# Nanobody substitutions against a ureidoglycine aminohydrolase cupin domain

The target is an (S)-ureidoglycine aminohydrolase cupin domain-containing protein from Elstera.

Target sequence: MSLPFLLDYRARGEESAPANPLRGSPITRVANQYVGANGHFFCGIWESTPGAWEVNYTEEEMCVLLAGKVRLIHRNGETREFKAGDAFIIPAGFVGVWETVETVRKLYAVAEA

Starting nanobody, numbered sequentially along the chain: QVQLVESGGGSVQAGGSLRLSCAASGSIYSIYMFGWFRQAPGKEREGVAALRVEYRVRYYADSVKGRFTVSLDNAKNTVYLQMNSLKPEDTALYYCAATEKKGPINLPADFYDYWGQGTQVTVSA

Folding the sequences together gives this model.
């Protein structure tokens, strides 16, 4: 479709969980709502309950937190925290830990090469 | 290494439904994308559906859109292909495939690293 359309911020989506969490027993949900023509761009709504797990980003991701609090811990130990209302980038090459500190809802957009 | 085992194939009349399963085992945590492919006699293998594991991003060939649904059950490490409103043209050997390579979701068969043995689907008029 070539017309603009509204994303549904309240979509719940499909439940899952990280395979080997470092902390907690997080439950995630995802509703991907758009995929660009060649699959290089996609976006939607994602949720997570508290917990932490390893991540390795080879793509660029823009995140807007609609609710909750997150901590991103780089493998070198440096830490960034973000909360509801924040928008941030997880750049390609980030390796570390995603920690959901307070139950998160986020709008995401991902670009892949 | 990853092993993929398909099941759920069979014979059905046109208009019917089948659900294919693909059980994944081995080093499955490195998989970025699962794909379903099919090959009818005398034809080249074609992509049917794909699912990018992160964010559950889905792709479908035009010939199956609205009729087929791909899904993943993380707890069972199993990918499903729900096939509804089947047509005789859907008759083929169906393969589950997986790749560790990042790329567009509609990657051709050559980009997939791991393949199952295939399961036959036959749709009679």
């Amino acid at each position: 479709m070539s017309l603009p359309f509204l994303l549904d911020y309240r979509a719940r989506g499909e439940e899952s969980a990280p395979a080997n969490p470092l902390r907690g027993s997080p439950i995630t949900r995802v509703a991907n709502q758009y995929v660009g023509a060649n699959g290089h761009f996609f976006c939607g709504i994602w949720e997570s309950t508290p917990g932490a797990w390893e991540v390795n980003y080879t793509e660029e991701e823009m995140c807007v937190l609609l609710a909750g609090k997150v901590r991103l811990i780089h493998r070198n130990g440096e830490t960034r925290e973000f909360k509801a209302g924040d928008a941030f980038i997880i750049p390609a090459g980030f390796v570390g830990v995603w920690e959901t500190v307070e139950t998160v809802r986020k709008l995401y957009a991902v670009a892949e090469a | 290494q990853v092993q993929l085992v398909e099941s759920g194939g069979g014979s059905v009349q046109a208009g019917g439904s089948l659900r294919l399963s693909c059980a994944a085992s081995g080093s499955i945590y490195s998989i970025y994308m699962f794909g379903w492919f099919r090959q009818a006699p005398g034809k080249e293998r074609e992509g049917v559906a794909a699912l990018r594991v992160e964010y559950r991003v889905r792709y479908y060939a035009d010939s199956v859109k609205g009729r087929f649904t791909v899904s993943l059950d993380n707890a069972k490490n199993t990918v499903y292909l729900q096939m509804n409103s089947l047509k005789p043209e859907d008759t083929a050997l169906y393969y589950c495939a997986a790749t560790e390579k990042k790329g567009p979701i509609n990657l051709p068969a050559d980009f997939y690293d791991y393949w199952g043995q295939g399961t036959q689907v036959t749709v009679s008029a």

All structures here are computed models of the target with its binder, and all binding outcomes are predicted from them rather than measured.

## 1. K102H

Q: What does K102H do in the binder's CDR3?

A: Affinity is expected to stay about the same, so the starting design stands. Histidine keeps the lysine's hydrogen bond and packing with target T58 but loses the salt bridge to target E59. Binder R52 now pairs with that glutamate, which may make up the difference.

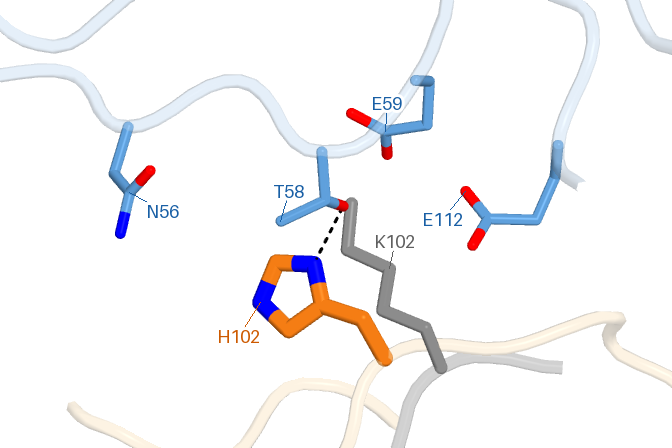
K102H near target N56, T58, E59 and E112, with the old side chain in gray, the new one in orange and target residues in blue. Throughout, dashed lines are the polar contacts of just the one model drawn; only those that persist from model to model count as bonds in the text.

## 2. V53I

Q: How does the slightly larger side chain of V53I fare in CDR2?

A: It is expected to enhance affinity and is carried forward. Neither valine nor isoleucine makes steady contact with the target. Elsewhere, binder R52 gains a salt bridge to target E59, and the backbones of binder I105 and target G39 form a hydrogen bond. The extra bulk may act indirectly by settling the binding loops.

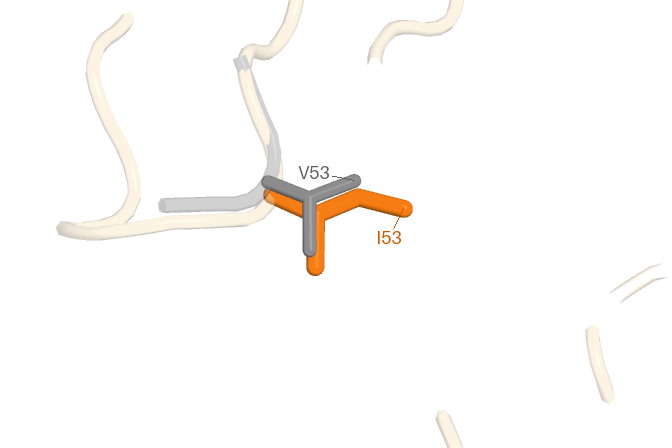
V53I, with no target residue close enough to be drawn.

## 3. Y32H

Q: What follows from Y32H in CDR1?

A: The substitution is expected to enhance affinity, and it joins V53I in the best design so far. The tyrosine hydrogen-bonds to target E112, whereas histidine has no lasting target contact. Binder K102 also stops packing against target T58, and binder E54 comes near the like charge of target E61. These changes do not explain the gain.

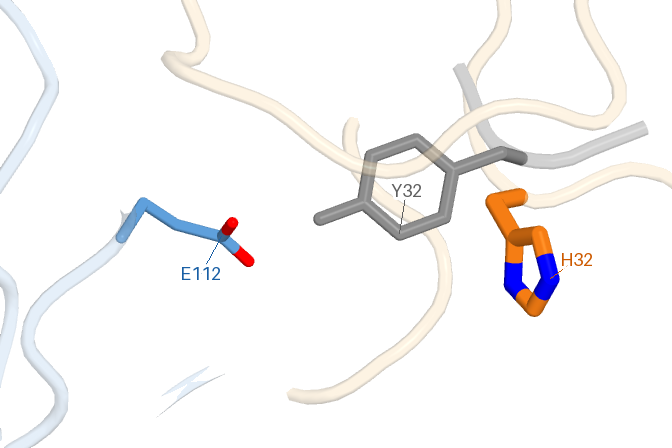
Y32H beside target E112.

## 4. Y29S+V57S

Q: What happens with Y29S+V57S, which places serines in CDR1 and CDR2?

A: A large reduction in affinity is expected, and the pair is discarded. Before the change, binder Y29 rests on target A19, and binder V57 lies against target N32, V35 and F42. The variant cannot be placed on the target with confidence, so its contacts are unknown. Serine offers little nonpolar surface at either site, but this variant cannot show which loss matters.

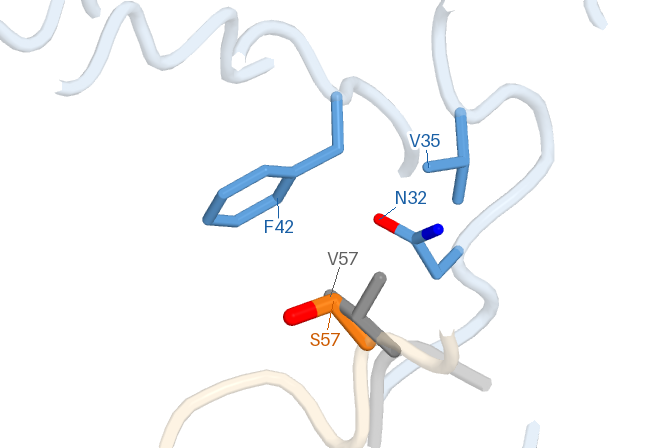
V57S among target N32, V35 and F42.

## 5. Y55H

Q: How does Y55H, a smaller aromatic ring in CDR2, compare?

A: Y55H is expected to reduce affinity sharply and is not kept. The tyrosine sits in a pocket formed by target V30, F42, W46, E61, Y108 and V110, and it hydrogen-bonds to target E61 and K106. Histidine retains only the packing with V30, F42 and Y108. It is probably too short to fill the pocket and reach those polar partners.

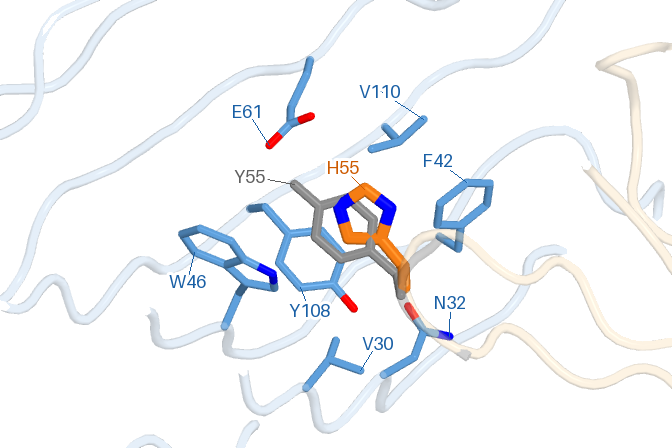
Y55H with target V30, F42, W46, E61, Y108 and V110.

## 6. Y29S

Q: What does the CDR1 substitution Y29S do by itself?

A: Little change in affinity is expected, and the best design so far keeps its tyrosine. Serine gives up the contact with target A19 and forms no steady replacement, so that contact appears dispensable. This points to V57S as the likely problem in variant 4, although V57S is not tried alone.

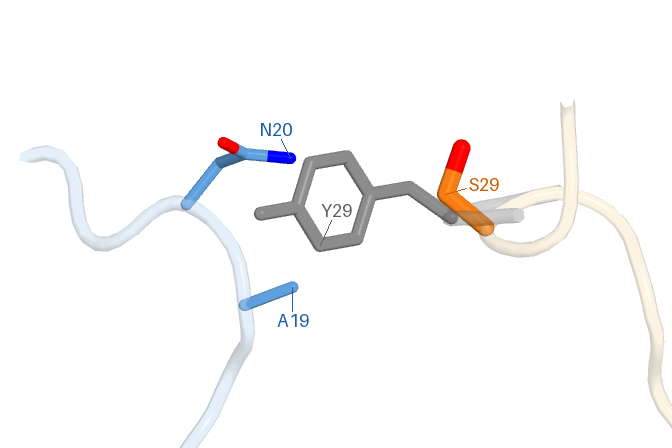
Y29S near target A19 and N20.

## 7. Y55M

Q: What comes of Y55M, which puts a flexible nonpolar chain in CDR2?

A: Expected affinity falls steeply, so the tyrosine stays. Methionine touches only target F42 and Y108 and cannot reproduce the hydrogen bonds to target E61 and K106. The salt bridge from binder R52 to target E59 also disappears, as does the backbone bond from binder I105 to target G39. Nonpolar character alone seems insufficient for this pocket.

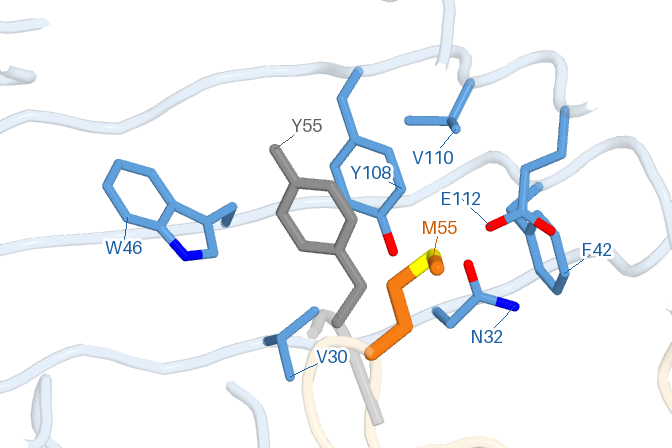
Y55M with target V30, F42, W46, Y108 and V110.

## 8. E54K+N106T

Q: What is the effect of E54K+N106T, a charge reversal in CDR2 with a small polar exchange in CDR3?

A: The pair is expected to leave affinity essentially unchanged and is not adopted. Binder E54 lies near the like charges of target E59 and E61, while lysine forms salt bridges with both and hydrogen-bonds to target Y57. Binder N106 only grazes target A37, N38 and G39, and threonine has no steady contact.

Meanwhile, binder K102 loses its salt bridge to target E59, though it regains packing on target T58, and binder Y59 meets target V35. The new lysine may partly displace an existing charge pairing, or N106T may offset a benefit.

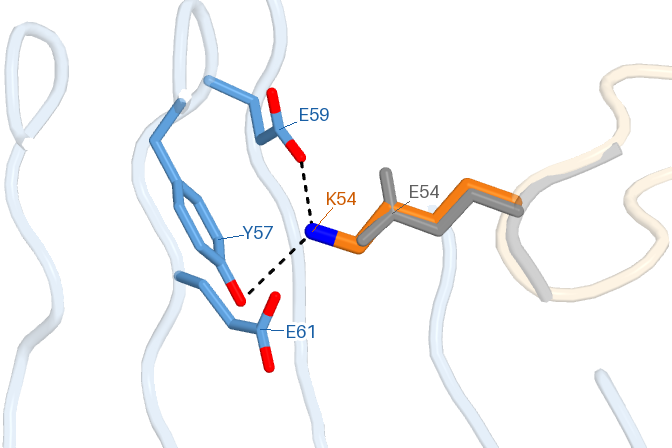
E54K facing target Y57, E59 and E61.

## 9. R52N

Q: How does the design respond to R52N in CDR2?

A: R52N is expected to reduce affinity greatly and is dropped. The arginine packs against target F42 and E112 and forms salt bridges with target E59 and E112. With asparagine, the model finds no reliable binding arrangement. A short, neutral side chain probably lacks both the reach and the charge to link these acidic loop residues.

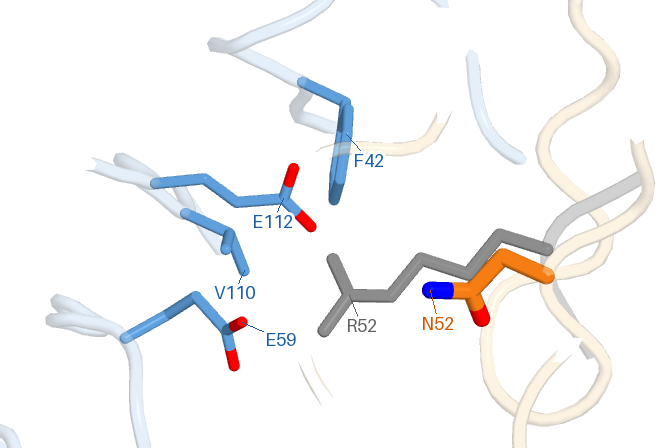
R52N near target F42, E59, V110 and E112.

## 10. K102T

Q: What about K102T, a short, branched residue in CDR3?

A: A large loss of affinity is expected, and lysine is retained. In the best design so far, binder K102 hydrogen-bonds to the backbone of target N56, and it both packs and forms a salt bridge with target E59. Threonine only leans on target T58, and binder I105 loses its packing on target G39.

Histidine is tolerated here in the starting design without the salt bridge, so charge alone is an unlikely explanation. The position may need enough length to hydrogen-bond with this stretch of the target.

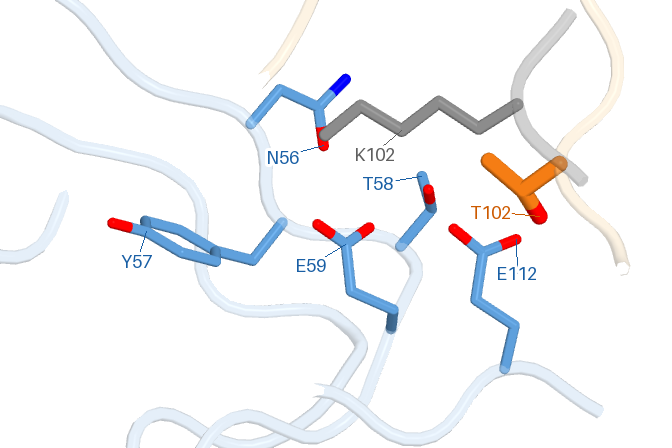
K102T near target N56, Y57, T58, E59 and E112.

## 11. G103A+P104E

Q: What results from changing adjacent CDR3 residues with G103A+P104E?

A: Together they are expected to reduce affinity, and neither is kept. Alanine, like glycine, only brushes target E112, while glutamate loses the proline's packing on target H40. The salt bridge from binder K102 to target E59 and the backbone bond from binder I105 to target G39 also go, although binder Y59 gains contacts with target V35 and G39. Glycine and proline both shape backbones, so either substitution could disturb the loop.

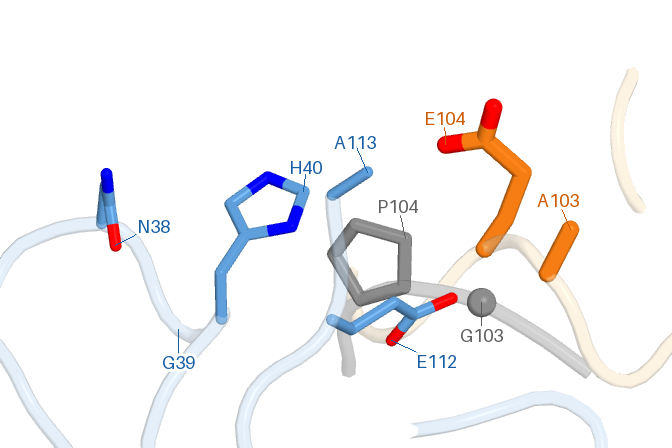
G103A+P104E alongside target N38, G39, H40, E112 and A113.

## 12. P108E+F111K

Q: How does P108E+F111K, which adds charged residues farther along CDR3, turn out?

A: This pair is expected to enhance affinity and is added to V53I+Y32H as the best design so far. Neither position has steady target contact before or after. Binder Y59 now packs on target V35 and A37 and hydrogen-bonds to the A37 backbone, and binder E54 no longer sits close to target E61.

The salt bridge from binder K102 to target E59 and the backbone bond from binder I105 to target G39 are lost. The benefit is presumably indirect, perhaps through loop shape, and cannot be assigned to either substitution.

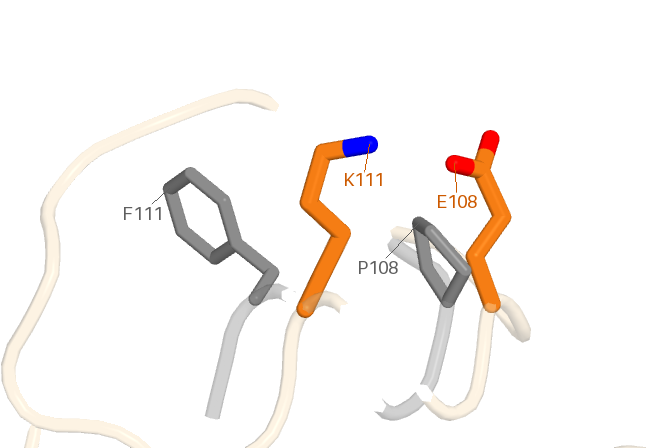
P108E+F111K, with no target residue near enough to be shown.

## 13. F34V+G103I

Q: What does F34V+G103I do, with less bulk in CDR1 and more in CDR3?

A: Lower affinity is expected, so the pair is set aside. Binder position 34 has no steady target contact in either form, and isoleucine loses the glycine's faint touch on target E112. Binder Y55 loses its packing on target E61 and its hydrogen bond to target K106, while binder Y29 and R56 gain contacts along target E15 to A17. The binder may shift enough to unseat Y55, though either substitution could be responsible.

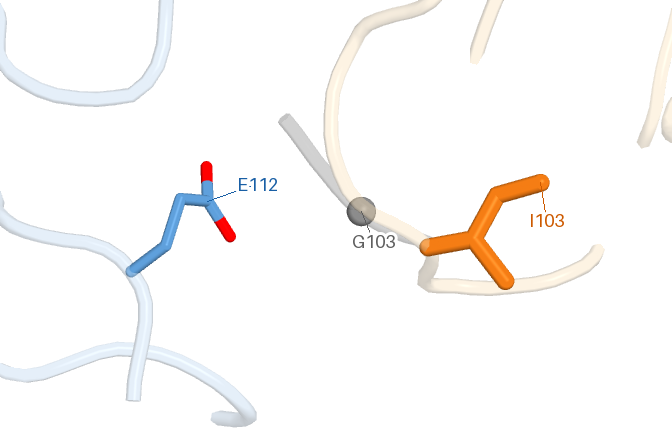
G103I next to target E112.

## 14. R56S+P104L

Q: What is the outcome of R56S+P104L, spanning CDR2 and CDR3?

A: The combination is expected to reduce affinity substantially and is not carried forward. Binder R56 packs on target E14 and V30 and forms a salt bridge with E14, whereas serine scarcely reaches either. Leucine keeps the proline's contact with target H40 but not with target E112. Binder Y59 also leaves target A37, and binder I105 leaves target G39. The missing salt bridge and an altered CDR3 are both plausible causes.

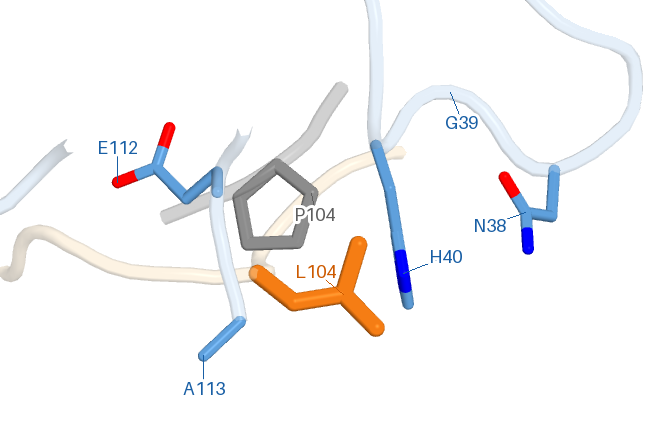
P104L near target N38, G39, H40, E112 and A113.

## 15. Y55K

Q: What happens when Y55K introduces a positive charge in CDR2?

A: Affinity is expected to drop, and Y55 remains. Lysine packs on target V30, F42 and Y108 and forms a salt bridge with target E61, but it lies near the like charge of target K106. It also lacks the tyrosine's packing on target W46 and V110. The salt bridge apparently cannot replace a pocket-filling ring whose neutral hydroxyl suits both charged partners.

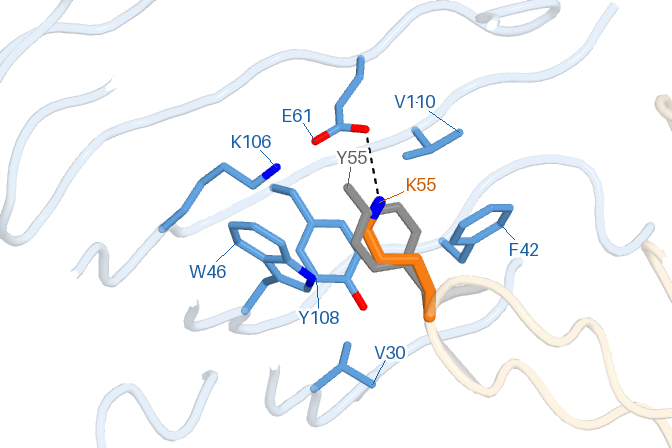
Y55K among target V30, F42, W46, E61, K106, Y108 and V110.

## 16. G103S

Q: How does G103S fare as a lone substitution in CDR3?

A: It is expected to reduce affinity, so glycine is kept. Both residues make only glancing contact with target E112. However, binder I105 loses its packing on target G39, and binder Y59 moves from target A37 to G39. Every variant that replaces G103 is predicted to bind less well, and this one isolates the position. The loop may need a backbone shape that glycine adopts most easily.

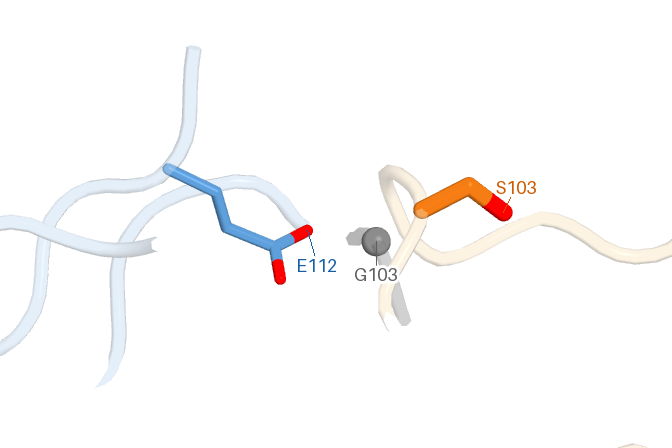
G103S beside target E112.

## 17. Y55R

Q: What does arginine do in CDR2 in the Y55R variant?

A: The expected result is reduced affinity, and the substitution is not adopted. Like lysine, arginine packs on target V30, F42 and Y108 and pairs with target E61 while approaching the positive target K106. Packing on target W46 and V110 is again missing, and binder P104 loses contact with target E112. Even a flat guanidinium group seems a poor stand-in for the tyrosine ring.

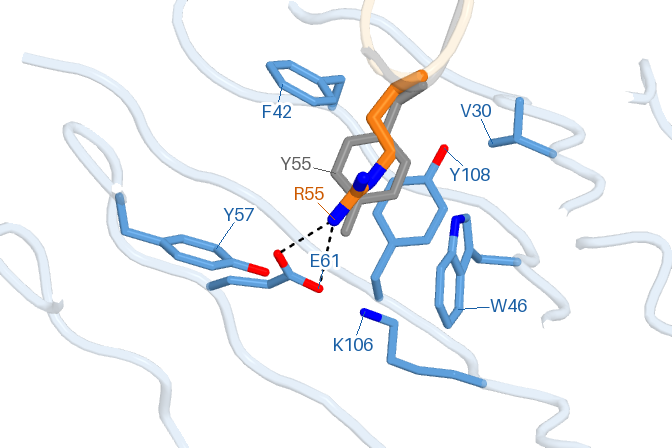
Y55R with target V30, F42, W46, E61, K106 and Y108.

## 18. Y59S

Q: What follows when Y59S shortens a CDR2 side chain?

A: Affinity is expected to hold roughly steady, and the best design so far is unchanged. Serine loses the tyrosine's packing on target V35 and A37 and its hydrogen bond to the A37 backbone, while binder P104 gains contact with target G39. The Y59 contacts that appear in variant 12 therefore seem dispensable and are unlikely to explain that variant's gain alone.

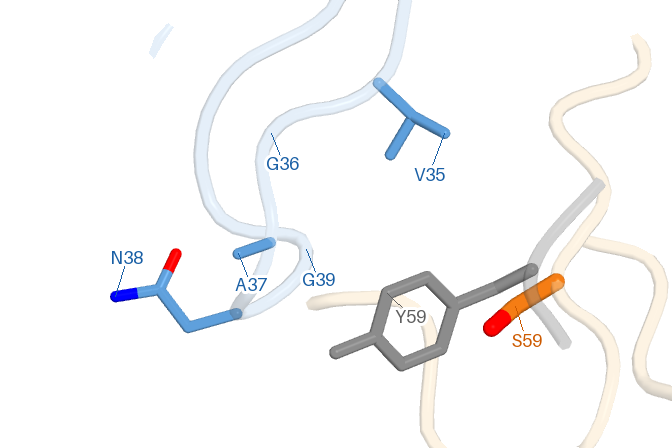
Y59S along target V35, G36, A37, N38 and G39.

## 19. R56K

Q: How does R56K, which keeps a positive charge in CDR2, compare?

A: R56K is expected to reduce affinity, so arginine stays. Lysine still packs on target V30 but loses both the packing and the salt bridge with target E14. Arginine's longer reach and broader charged group probably make that pairing possible. This suggests that R56S also contributes to the loss in variant 14.

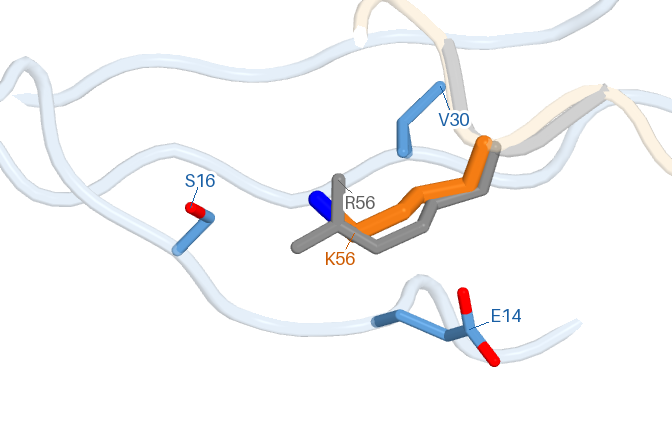
R56K near target E14, S16 and V30.

## The best design overall

The best design carries Y32H+V53I+P108E+F111K. It is expected to bind far more strongly than the starting nanobody, and its interface is modeled with confidence.

Final sequence: QVQLVESGGGSVQAGGSLRLSCAASGSIYSIHMFGWFRQAPGKEREGVAALRIEYRVRYYADSVKGRFTVSLDNAKNTVYLQMNSLKPEDTALYYCAATEKKGPINLEADKYDYWGQGTQVTVSA

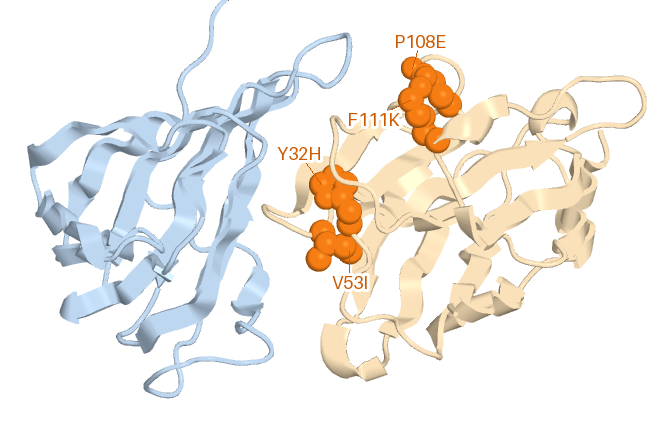
The final complex, with the target in pale blue, the binder in pale orange and the side chains that differ from the start as orange spheres.

## What this target wants from a binder

The predictions favor an interface built on CDR2. Binder position 55 calls for tyrosine, which packs among target V30, F42, W46, Y108 and V110 and hydrogen-bonds to target E61 and K106. Arginine is favored at binder 52, pairing with target E59 and E112, and at binder 56, pairing with target E14. A nonpolar residue such as valine probably suits binder 57, against target V35 and F42. Binder R58 also pairs with target E14, and binder N74 hydrogen-bonds to target S16, but neither is tested.

In CDR3, the models favor a hydrogen-bonding side chain with some reach at binder 102 and glycine at 103. Proline at binder 104, against target H40, looks worth keeping, although it is only replaced alongside other substitutions. Binder Y29 and Y59 each tolerate serine.

The predictions argue against replacing binder Y55, shortening either tested arginine, putting threonine at 102 or adding a side chain at 103. New salt bridges do not by themselves ensure better predicted affinity. All the retained substitutions end up without steady target contact, so the predictions favor preserving the main contacts while varying the loop residues around them.